# Side-chain chemistry of a nanobody against a VapC toxin

How can a few flexible loops grip a surface that mixes oily and charged groups? Nonpolar side chains gain from being buried, while polar ones pay for leaving water unless they find a partner. Our target, a VapC family toxin of a type II toxin-antitoxin system from a Candidatus Pacearchaeota archaeon, poses this problem on a largely helical site.

Target sequence: MLIDANIFLEVLLQQNKSEQCKKFLREVLERKKLAFISSFTIDSIILSMTRCNIKNEKIRAFIFSLSKYKGLRIYQVSIKDRINALELMEKYSLDYEDSITLQSAFSLKCAQIISFDKHFDKVSEIKREVP

Starting nanobody: QVQLVESGGGLVQAGGSLRLSCTASGYDGFFVREAWYRQAPGKERELVAAIKVNGKTKYADSVKGRFTISRDNTKNTVSLQMDSLKPEDTAVYYCNAEGLGIDFLDGVTFWGQGTQVTVSS

Computed backbone of the complex, before any changes:
């Protein structure tokens, strides 16, 4: 399964679904569940944190915390993934962020994307799940 | 150890203004929400104003339009500007912060010691 940025952002920004995201992310932290995160998604989370004027010291600590997730693996997004994502933008009428996330799921052969973004529901090749 | 230190309380006449400040020290984690609560004698502690890390604010109905919460991330300070003060605003005002621990999952809560605000008629 591939984790979308909004799962982390629900926790970091204390949004309405924060508690269910904490529960899910703890299961990944403890290797009760196995998941991927793309390098693009990590950067998307970082950009959101900088937009909230969070100090670099705190952002650095968050990045290091990802290395402690025993069930989390990082997928490095390739040049080919970026090119292919543009095709997915057109095919599914997705923005680039959703398209590169979808392409990463295809490259990993993940059957599931963990996300609150209903735009993935129009993609029959994957299943969108919520925590 | 994490410390929240309030300042700016005191005695003021009705219609006046005060600015409360709360400075955090010793916290290695990440605050997601900071708030001011108040407690008048014989009453329960109540939320006055809150600000989330994304800048979204919430106010008690009794203070809307008169009080403004703000945050200075450079100084780790959250402030409450209190204008058009009324005798009913008399209370001990507490700084509150909710954060994430070093795992960025476990929630932690911190309280200041409180500062007295007294509004005379």
């Amino acid at each position: 399964m591939l984790i979308d940025a909004n799962i982390f952002l629900e926790v970091l920004l204390q949004q309405n679904k924060s508690e269910q995201c904490k529960k899910f992310l703890r299961e990944v932290l403890e290797r009760k569940k196995l998941a991927f995160i793309s390098s693009f998604t990590i950067d998307s989370i970082i950009l959101s944190m900088t937009r909230c004027n969070i100090k670099n010291e705190k952002i650095r600590a968050f990045i290091f915390s990802l290395s402690k997730y025993k069930g989390l693996r990082i997928y490095q997004v390739s040049i080919k993934d970026r090119i292919n994502a543009l095709e997915l933008m057109e095919k599914y009428s997705l923005d680039y962020e959703d398209s590169i996330t979808l392409q990463s799921a295809f490259s990993l052969k993940c059957a599931q994307i963990i996300s609150f973004d209903k735009h993935f529901d129009k993609v029959s090749e994957i299943k969108r799940e919520v925590p | 150890q994490v410390q929240l230190v309030e300042s700016g309380g005191g005695l003021v006449q009705a219609g006046g203004s005060l600015r409360l400040s709360c400075t955090a020290s010793g916290y290695d984690g990440f605050f997601v929400r900071e708030a001011w609560y108040r407690q008048a004698p014989g009453k329960e502690r109540e939320l006055v104003a809150a600000i989330k890390v994304n800048g979204k604010t919430k106010y008690a109905d009794s203070v809307k339009g008169r009080f403004t919460i703000s945050r200075d991330n450079t100084k780790n300070t959250v402030s409450l500007q209190m204008d058009s003060l009324k005798p009913e605003d008399t209370a001990v005002y507490y700084c509150n912060a909710e954060g994430l621990g070093i795992d960025f999952l476990d929630g932690v809560t911190f309280w200041g010691q409180g500062t007295q605000v007294t509004v005379s008629s």

All structures and binding effects here are model predictions, not experimental findings. Numbering runs sequentially along each chain rather than following an antibody scheme. Every replacement is in the binder, and each variant is built from and compared with the best design so far.

## Variant 1

We begin with K to N at position 52 and F to Q at position 104. K52, in CDR2, hydrogen-bonds to the backbone of target Q14, and F104, in CDR3, rests against target A61 and F62.

Predicted binding is far weaker, and no reliable pose emerges. Shortening the donor and making the ring's position polar could each be costly.

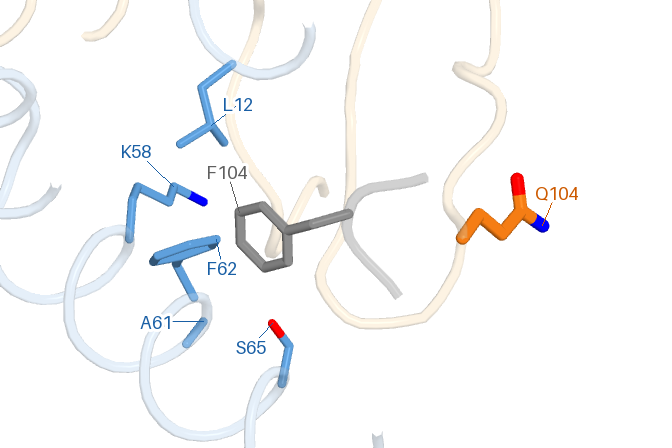
F to Q at 104, overlaid on the earlier pose near target A61 and F62, with the old side chain gray, the new one orange and target residues blue. Dashes in these pictures mark polar contacts in a single prediction; the discussion ignores those that don't recur across predictions.

## Variant 2

Next come F to L at position 30 and L to D at position 105. F30, in CDR1, lies against target I54 and K58, while L105, in CDR3, meets target L25, R26 and L29.

The pair is predicted to destabilize the complex greatly, leaving its geometry uncertain. A carboxylate probably suits leucine neighbors poorly, though the smaller residue at 30 may also contribute.

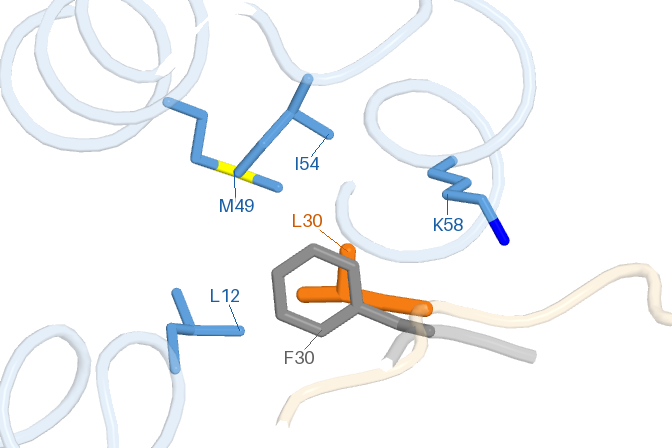
F to L at 30, near target I54 and K58.

## Variant 3

A single replacement, F to V at position 104, changes the residue contacting target A61 and F62.

It scores below the starting design and cannot be placed confidently. Valine is still nonpolar, so size or shape likely matters here too.

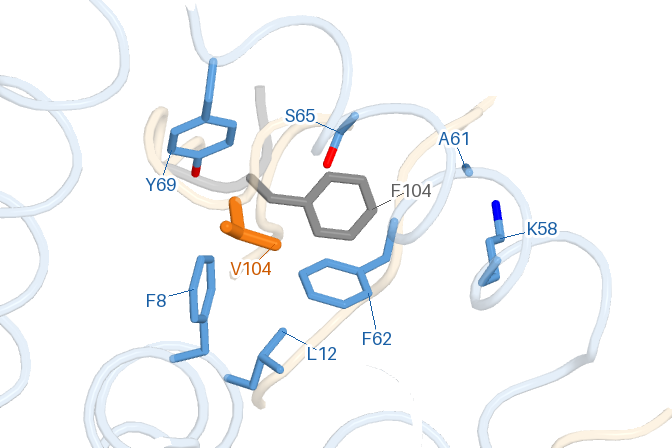
F to V at 104, near target A61, F62 and S65.

## Variant 4

Here we have N to T at position 54 and D to E at position 106. Binder N54, in CDR2, only grazes target L13 and C52, while D106, in CDR3, forms a salt bridge with target R26.

Predicted binding is stronger, and both replacements are carried forward. T54 settles against target L13, whereas E106 hardly reaches the arginine. Threonine's methyl group may suit the leucine, but neither replacement is isolated. Losing this salt bridge is evidently compatible with a predicted gain.

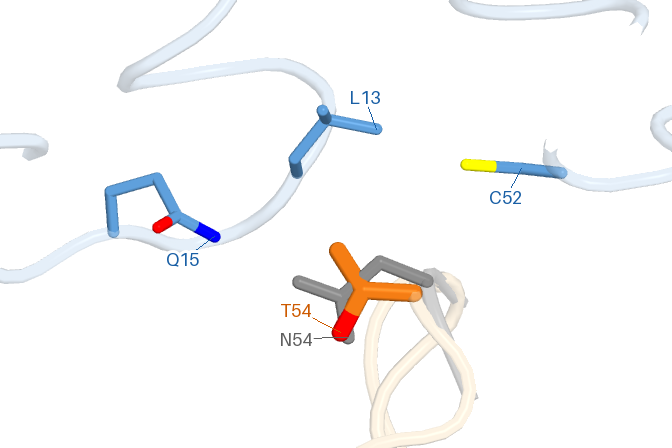
N to T at 54, near target L13, Q15 and C52.

## Variant 5

This variant combines E to K at position 98 with F to T at position 104. E98, in CDR3, hydrogen-bonds to target Q14, and F104 now touches target L12, A61, F62 and S65.

It scores far below the best design so far, with no dependable pose. Reversing a charge and removing a ring are both plausible causes.

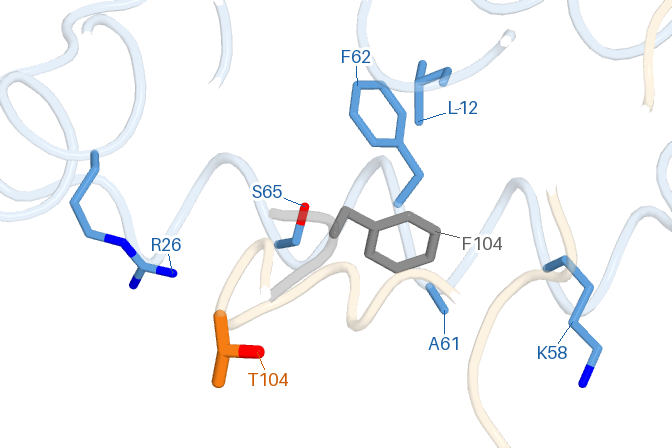
F to T at 104, overlaid on the earlier pose near target L12, A61 and F62.

## Variant 6

Consider V to P at position 32 with I to L at position 102. V32, in CDR1, leans on target Q14, and I102, in CDR3, just brushes target S65.

Predicted binding is essentially unchanged, and neither replacement is kept. P32 only skims target L12 and Q14, and L102 stays marginal. Binder T74 gains a backbone hydrogen bond to target K55, while binder L100 loses contact with target V11. These shifts may offset each other.

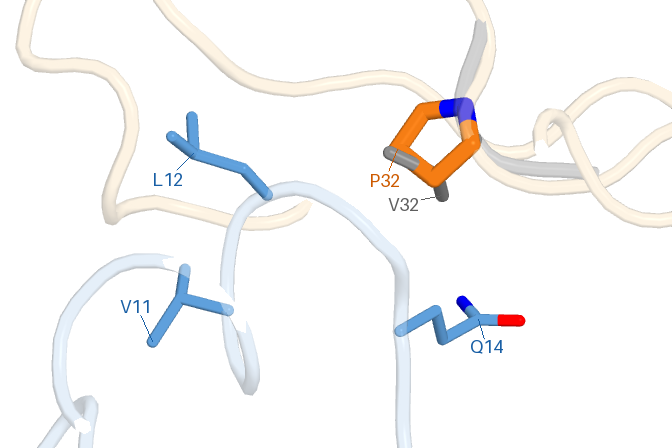
V to P at 32, near target V11, L12 and Q14.

## Variant 7

R to I at position 33 alters a CDR1 residue that lies against target Q14.

The variant is expected to be a weaker binder. Isoleucine touches the same glutamine, so the contacts do not explain the decline.

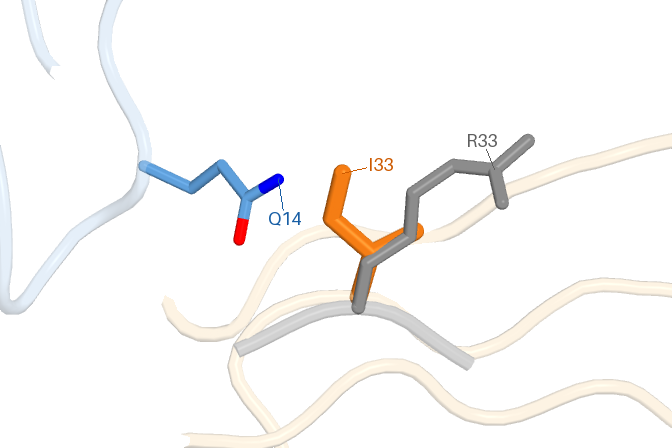
R to I at 33, beside target Q14.

## Variant 8

E to K at position 98 returns, with D to F at position 103. E98 hydrogen-bonds to target Q14, and D103, in CDR3, forms a salt bridge with target R26.

Predicted binding is much weaker. K98 scarcely meets the glutamine. F103 lies against target L29 and K68 and makes a backbone hydrogen bond to target Y69. These new contacts apparently cannot repay the loss of two polar pairings.

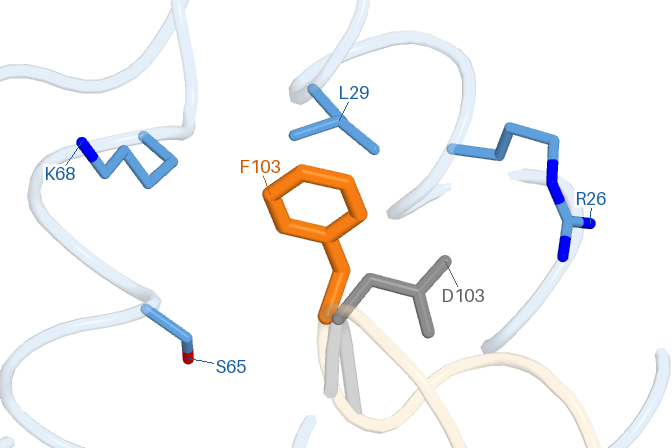
D to F at 103, near target R26, L29 and K68.

## Variant 9

Now V to I at position 53 accompanies D to F at position 103. Binder V53, in CDR2, nestles against target L13 and I54, and D103 pairs with target R26.

The combination is predicted to destabilize the complex severely, and the pose is unresolved. An extra carbon at 53 might crowd its neighbors, but the acid at 103 is gone as well.

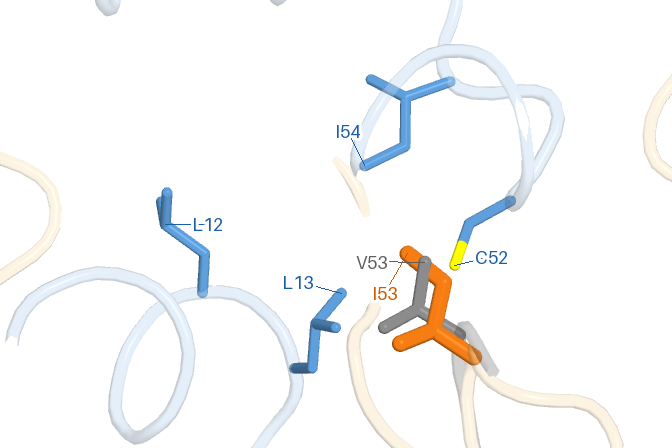
V to I at 53, near target L13 and I54.

## Variant 10

The replacements are V to F at position 53 and I to N at position 102. Binder V53 contacts target L13 and I54, while I102 has only a glancing contact with target S65.

This design scores far below the best so far and has no trustworthy pose. The ring may be too bulky for position 53, although the polar residue at 102 could share responsibility.

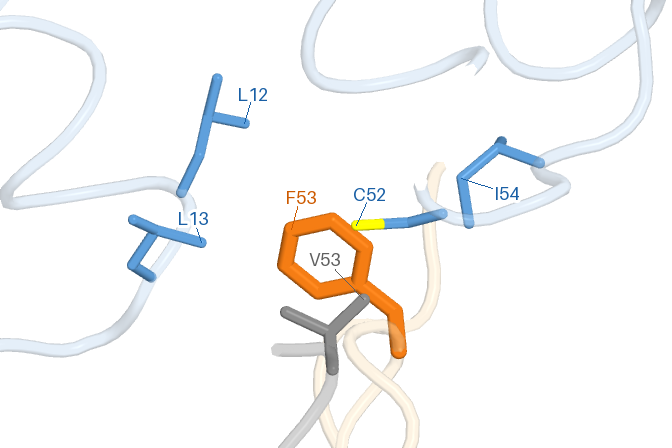
V to F at 53, near target L13, C52 and I54.

## Variant 11

Take D to T at position 103 and G to V at position 107, both in CDR3. D103 pairs with target R26, and G107 lies at the edge of contact with target K22.

A much weaker binder is expected. T103 touches target L29, and V107 remains peripheral. Binder E106 takes up a salt bridge with target R26, but binder F30 and L100 lose target L12 and V11, respectively. Restoring a charge pair seems insufficient when packing slips elsewhere.

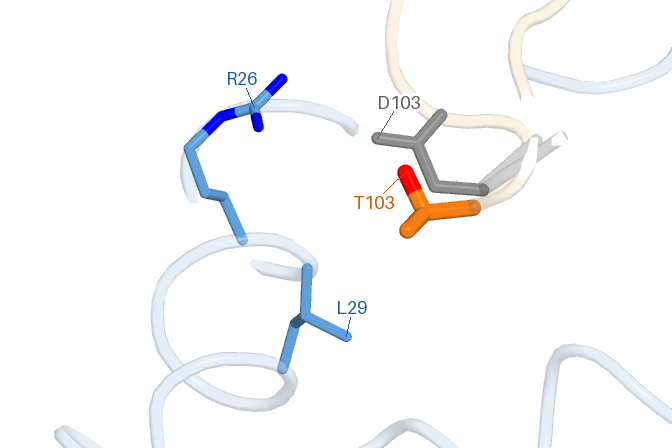
D to T at 103, near target R26 and L29.

## Variant 12

F to T at position 104 now appears alone, replacing the ring that meets target L12, A61, F62 and S65.

Predicted binding is far weaker, with no reliable placement. This replacement could therefore account for variant 5 by itself, probably because threonine covers too little of the nonpolar patch.

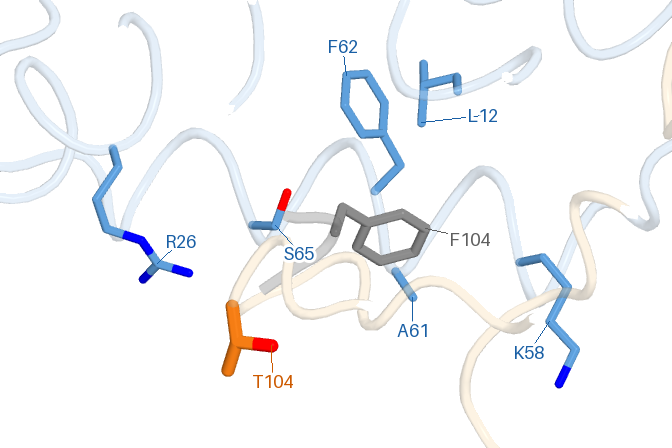
F to T at 104, overlaid on the earlier pose near target A61, F62 and S65.

## Variant 13

L to P at position 105 changes a residue surrounded by target L25, R26, L29 and Y69.

It is predicted to destabilize the complex substantially. Proline keeps these neighbors except target L29. Binder F104 leaves target A61 and picks up target F8, V11 and L25, while binder D103 loses its salt bridge. Proline's constrained backbone likely reshapes the loop.

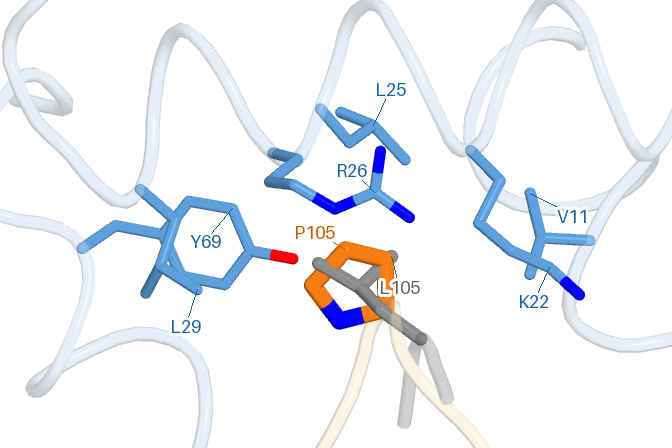
L to P at 105, near target L25, R26, L29 and Y69.

## Variant 14

D to F at position 103 is tested alone, replacing a salt-bridge partner of target R26.

It scores below the best design so far. F103 again meets target L29 and K68, with a backbone hydrogen bond to target Y69, suggesting that the charge pair is worth more than these contacts. The drop is smaller than in variants 8 and 9, so their replacements at 98 and 53 probably add penalties.

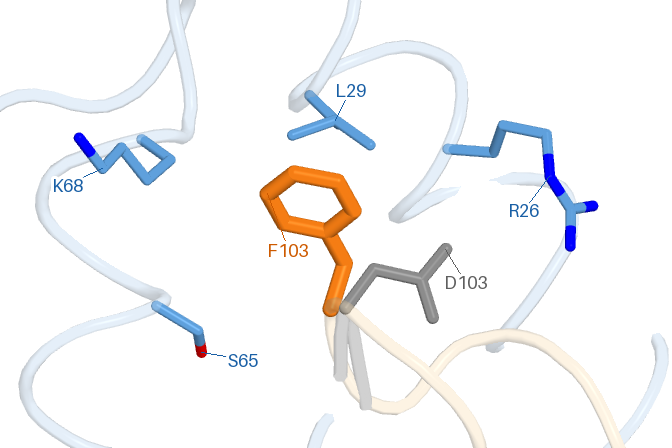
D to F at 103, near target R26, L29, S65 and K68.

## Variant 15

V to Y at position 32 is paired with F to I at position 104. V32 touches target Q14, and F104 covers target L12, A61, F62 and S65.

Predicted binding is much weaker, and the arrangement is uncertain. Added bulk at 32 and the missing ring at 104 cannot be separated here.

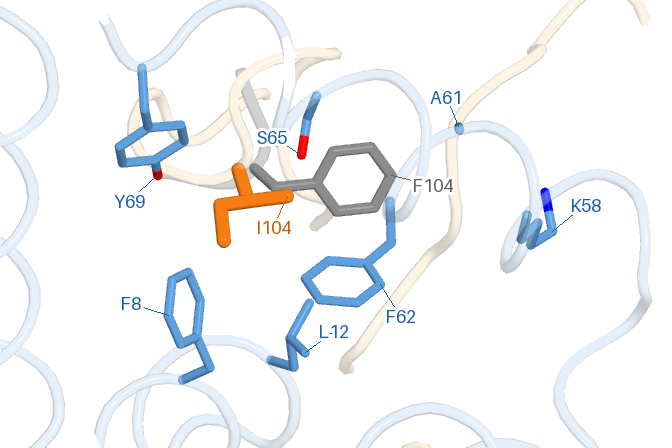
F to I at 104, near target L12, A61 and F62.

## Variant 16

Here the replacements are T to N at position 54 and F to S at position 104. Binder T54 rests on target L13, and F104 on target L12, A61, F62 and S65.

The result scores far below the best design so far, without a credible pose. The starting design accommodates asparagine at 54, which makes the small, polar serine the likelier main cause.

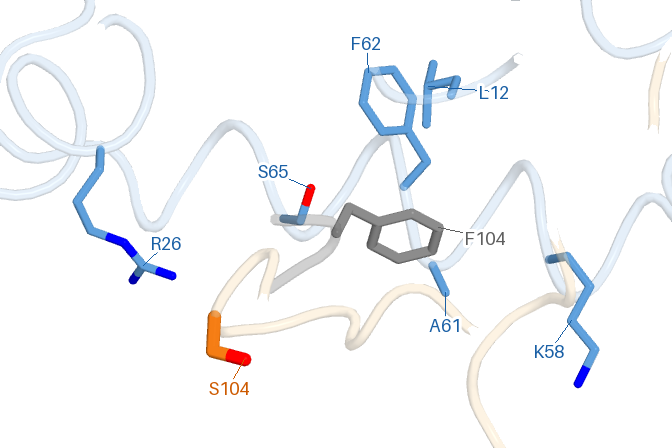
F to S at 104, overlaid on the earlier pose near target A61 and F62.

## Variant 17

G to Y at position 29 alters a CDR1 residue whose backbone hydrogen-bonds to target K58.

This is predicted to stabilize the complex greatly, and it is carried forward. Y29 keeps the backbone bond. Binder D28 gains a salt bridge with target K58, though it also approaches the like charge of target E57, and binder Y27 loses its backbone bond to that lysine. The tyrosine ring has no evident target contact, so the benefit may be indirect: replacing flexible glycine could favor a loop shape that positions D28.

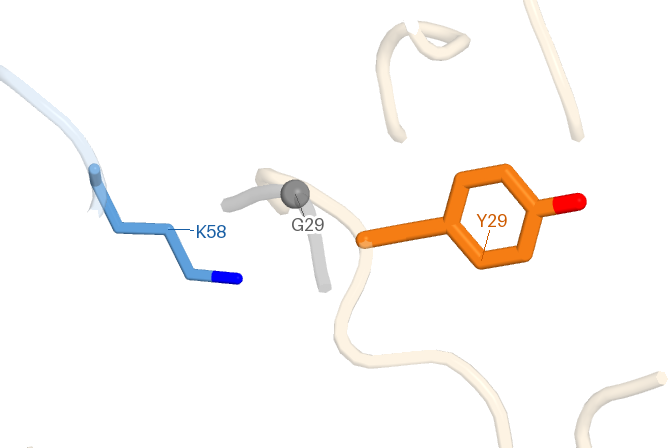
G to Y at 29, beside target K58.

## Variant 18

F to I at position 104 is made alone, where the ring now contacts target A61 and F62.

The variant is expected to be a far weaker binder and is not kept. I104 meets target F8, L12 and F62 but loses A61. Binder D103 trades its salt bridge for a backbone hydrogen bond to target Y69. Binder L105 gains contact with target K22 and a backbone bond to target R26, while binder D28 loses its backbone bond to target K58. The branched side chain seems unable to hold the interface as the ring does.

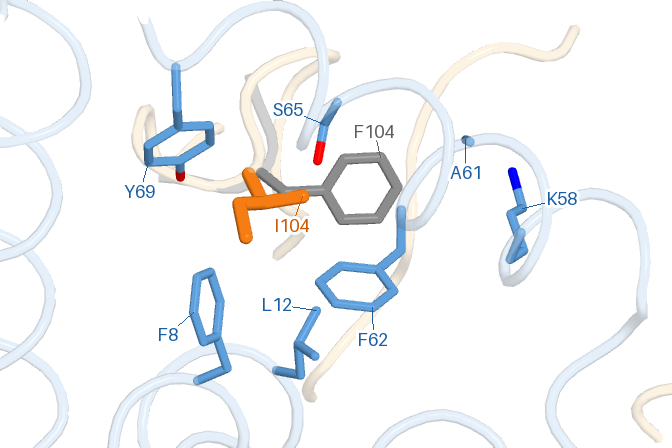
F to I at 104, near target F8, L12, A61 and F62.

## What the target asks of a binder

The best design overall is variant 17, carrying G to Y at position 29, N to T at position 54 and D to E at position 106. Its predicted binding is far stronger than the starting design's, and its interface is modelled with confidence.

Final nanobody: QVQLVESGGGLVQAGGSLRLSCTASGYDYFFVREAWYRQAPGKERELVAAIKVTGKTKYADSVKGRFTISRDNTKNTVSLQMDSLKPEDTAVYYCNAEGLGIDFLEGVTFWGQGTQVTVSS

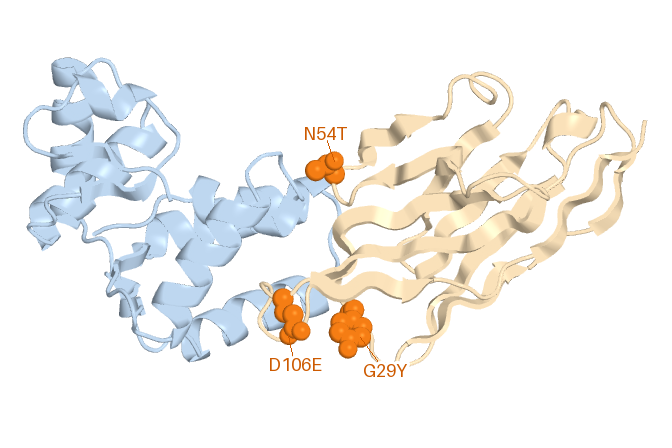
The final complex, with the target pale blue, the binder pale orange and side chains that differ from the start as orange spheres.

The predictions favor a CDR3 with phenylalanine at 104 against target A61 and F62, leucine at 105 against target L25, R26 and L29, and aspartate at 103 paired with target R26. They also favor tyrosine at 29, with binder D28 engaging target K58, and arginine over isoleucine at 33.

With less direct evidence, they support compact side chains at binder positions 53 and 54 beside target L13, and hydrogen bonds from binder K52 and E98 to target Q14. Binder F30 and L100 add nonpolar packing around target L12, while a salt bridge from position 106 appears dispensable.

The predictions argue against smaller or polar residues at 104, proline at 105 and loss of the acid at 103. More tentatively, they disfavor charge at 105, lysine at 98 and extra bulk at 53.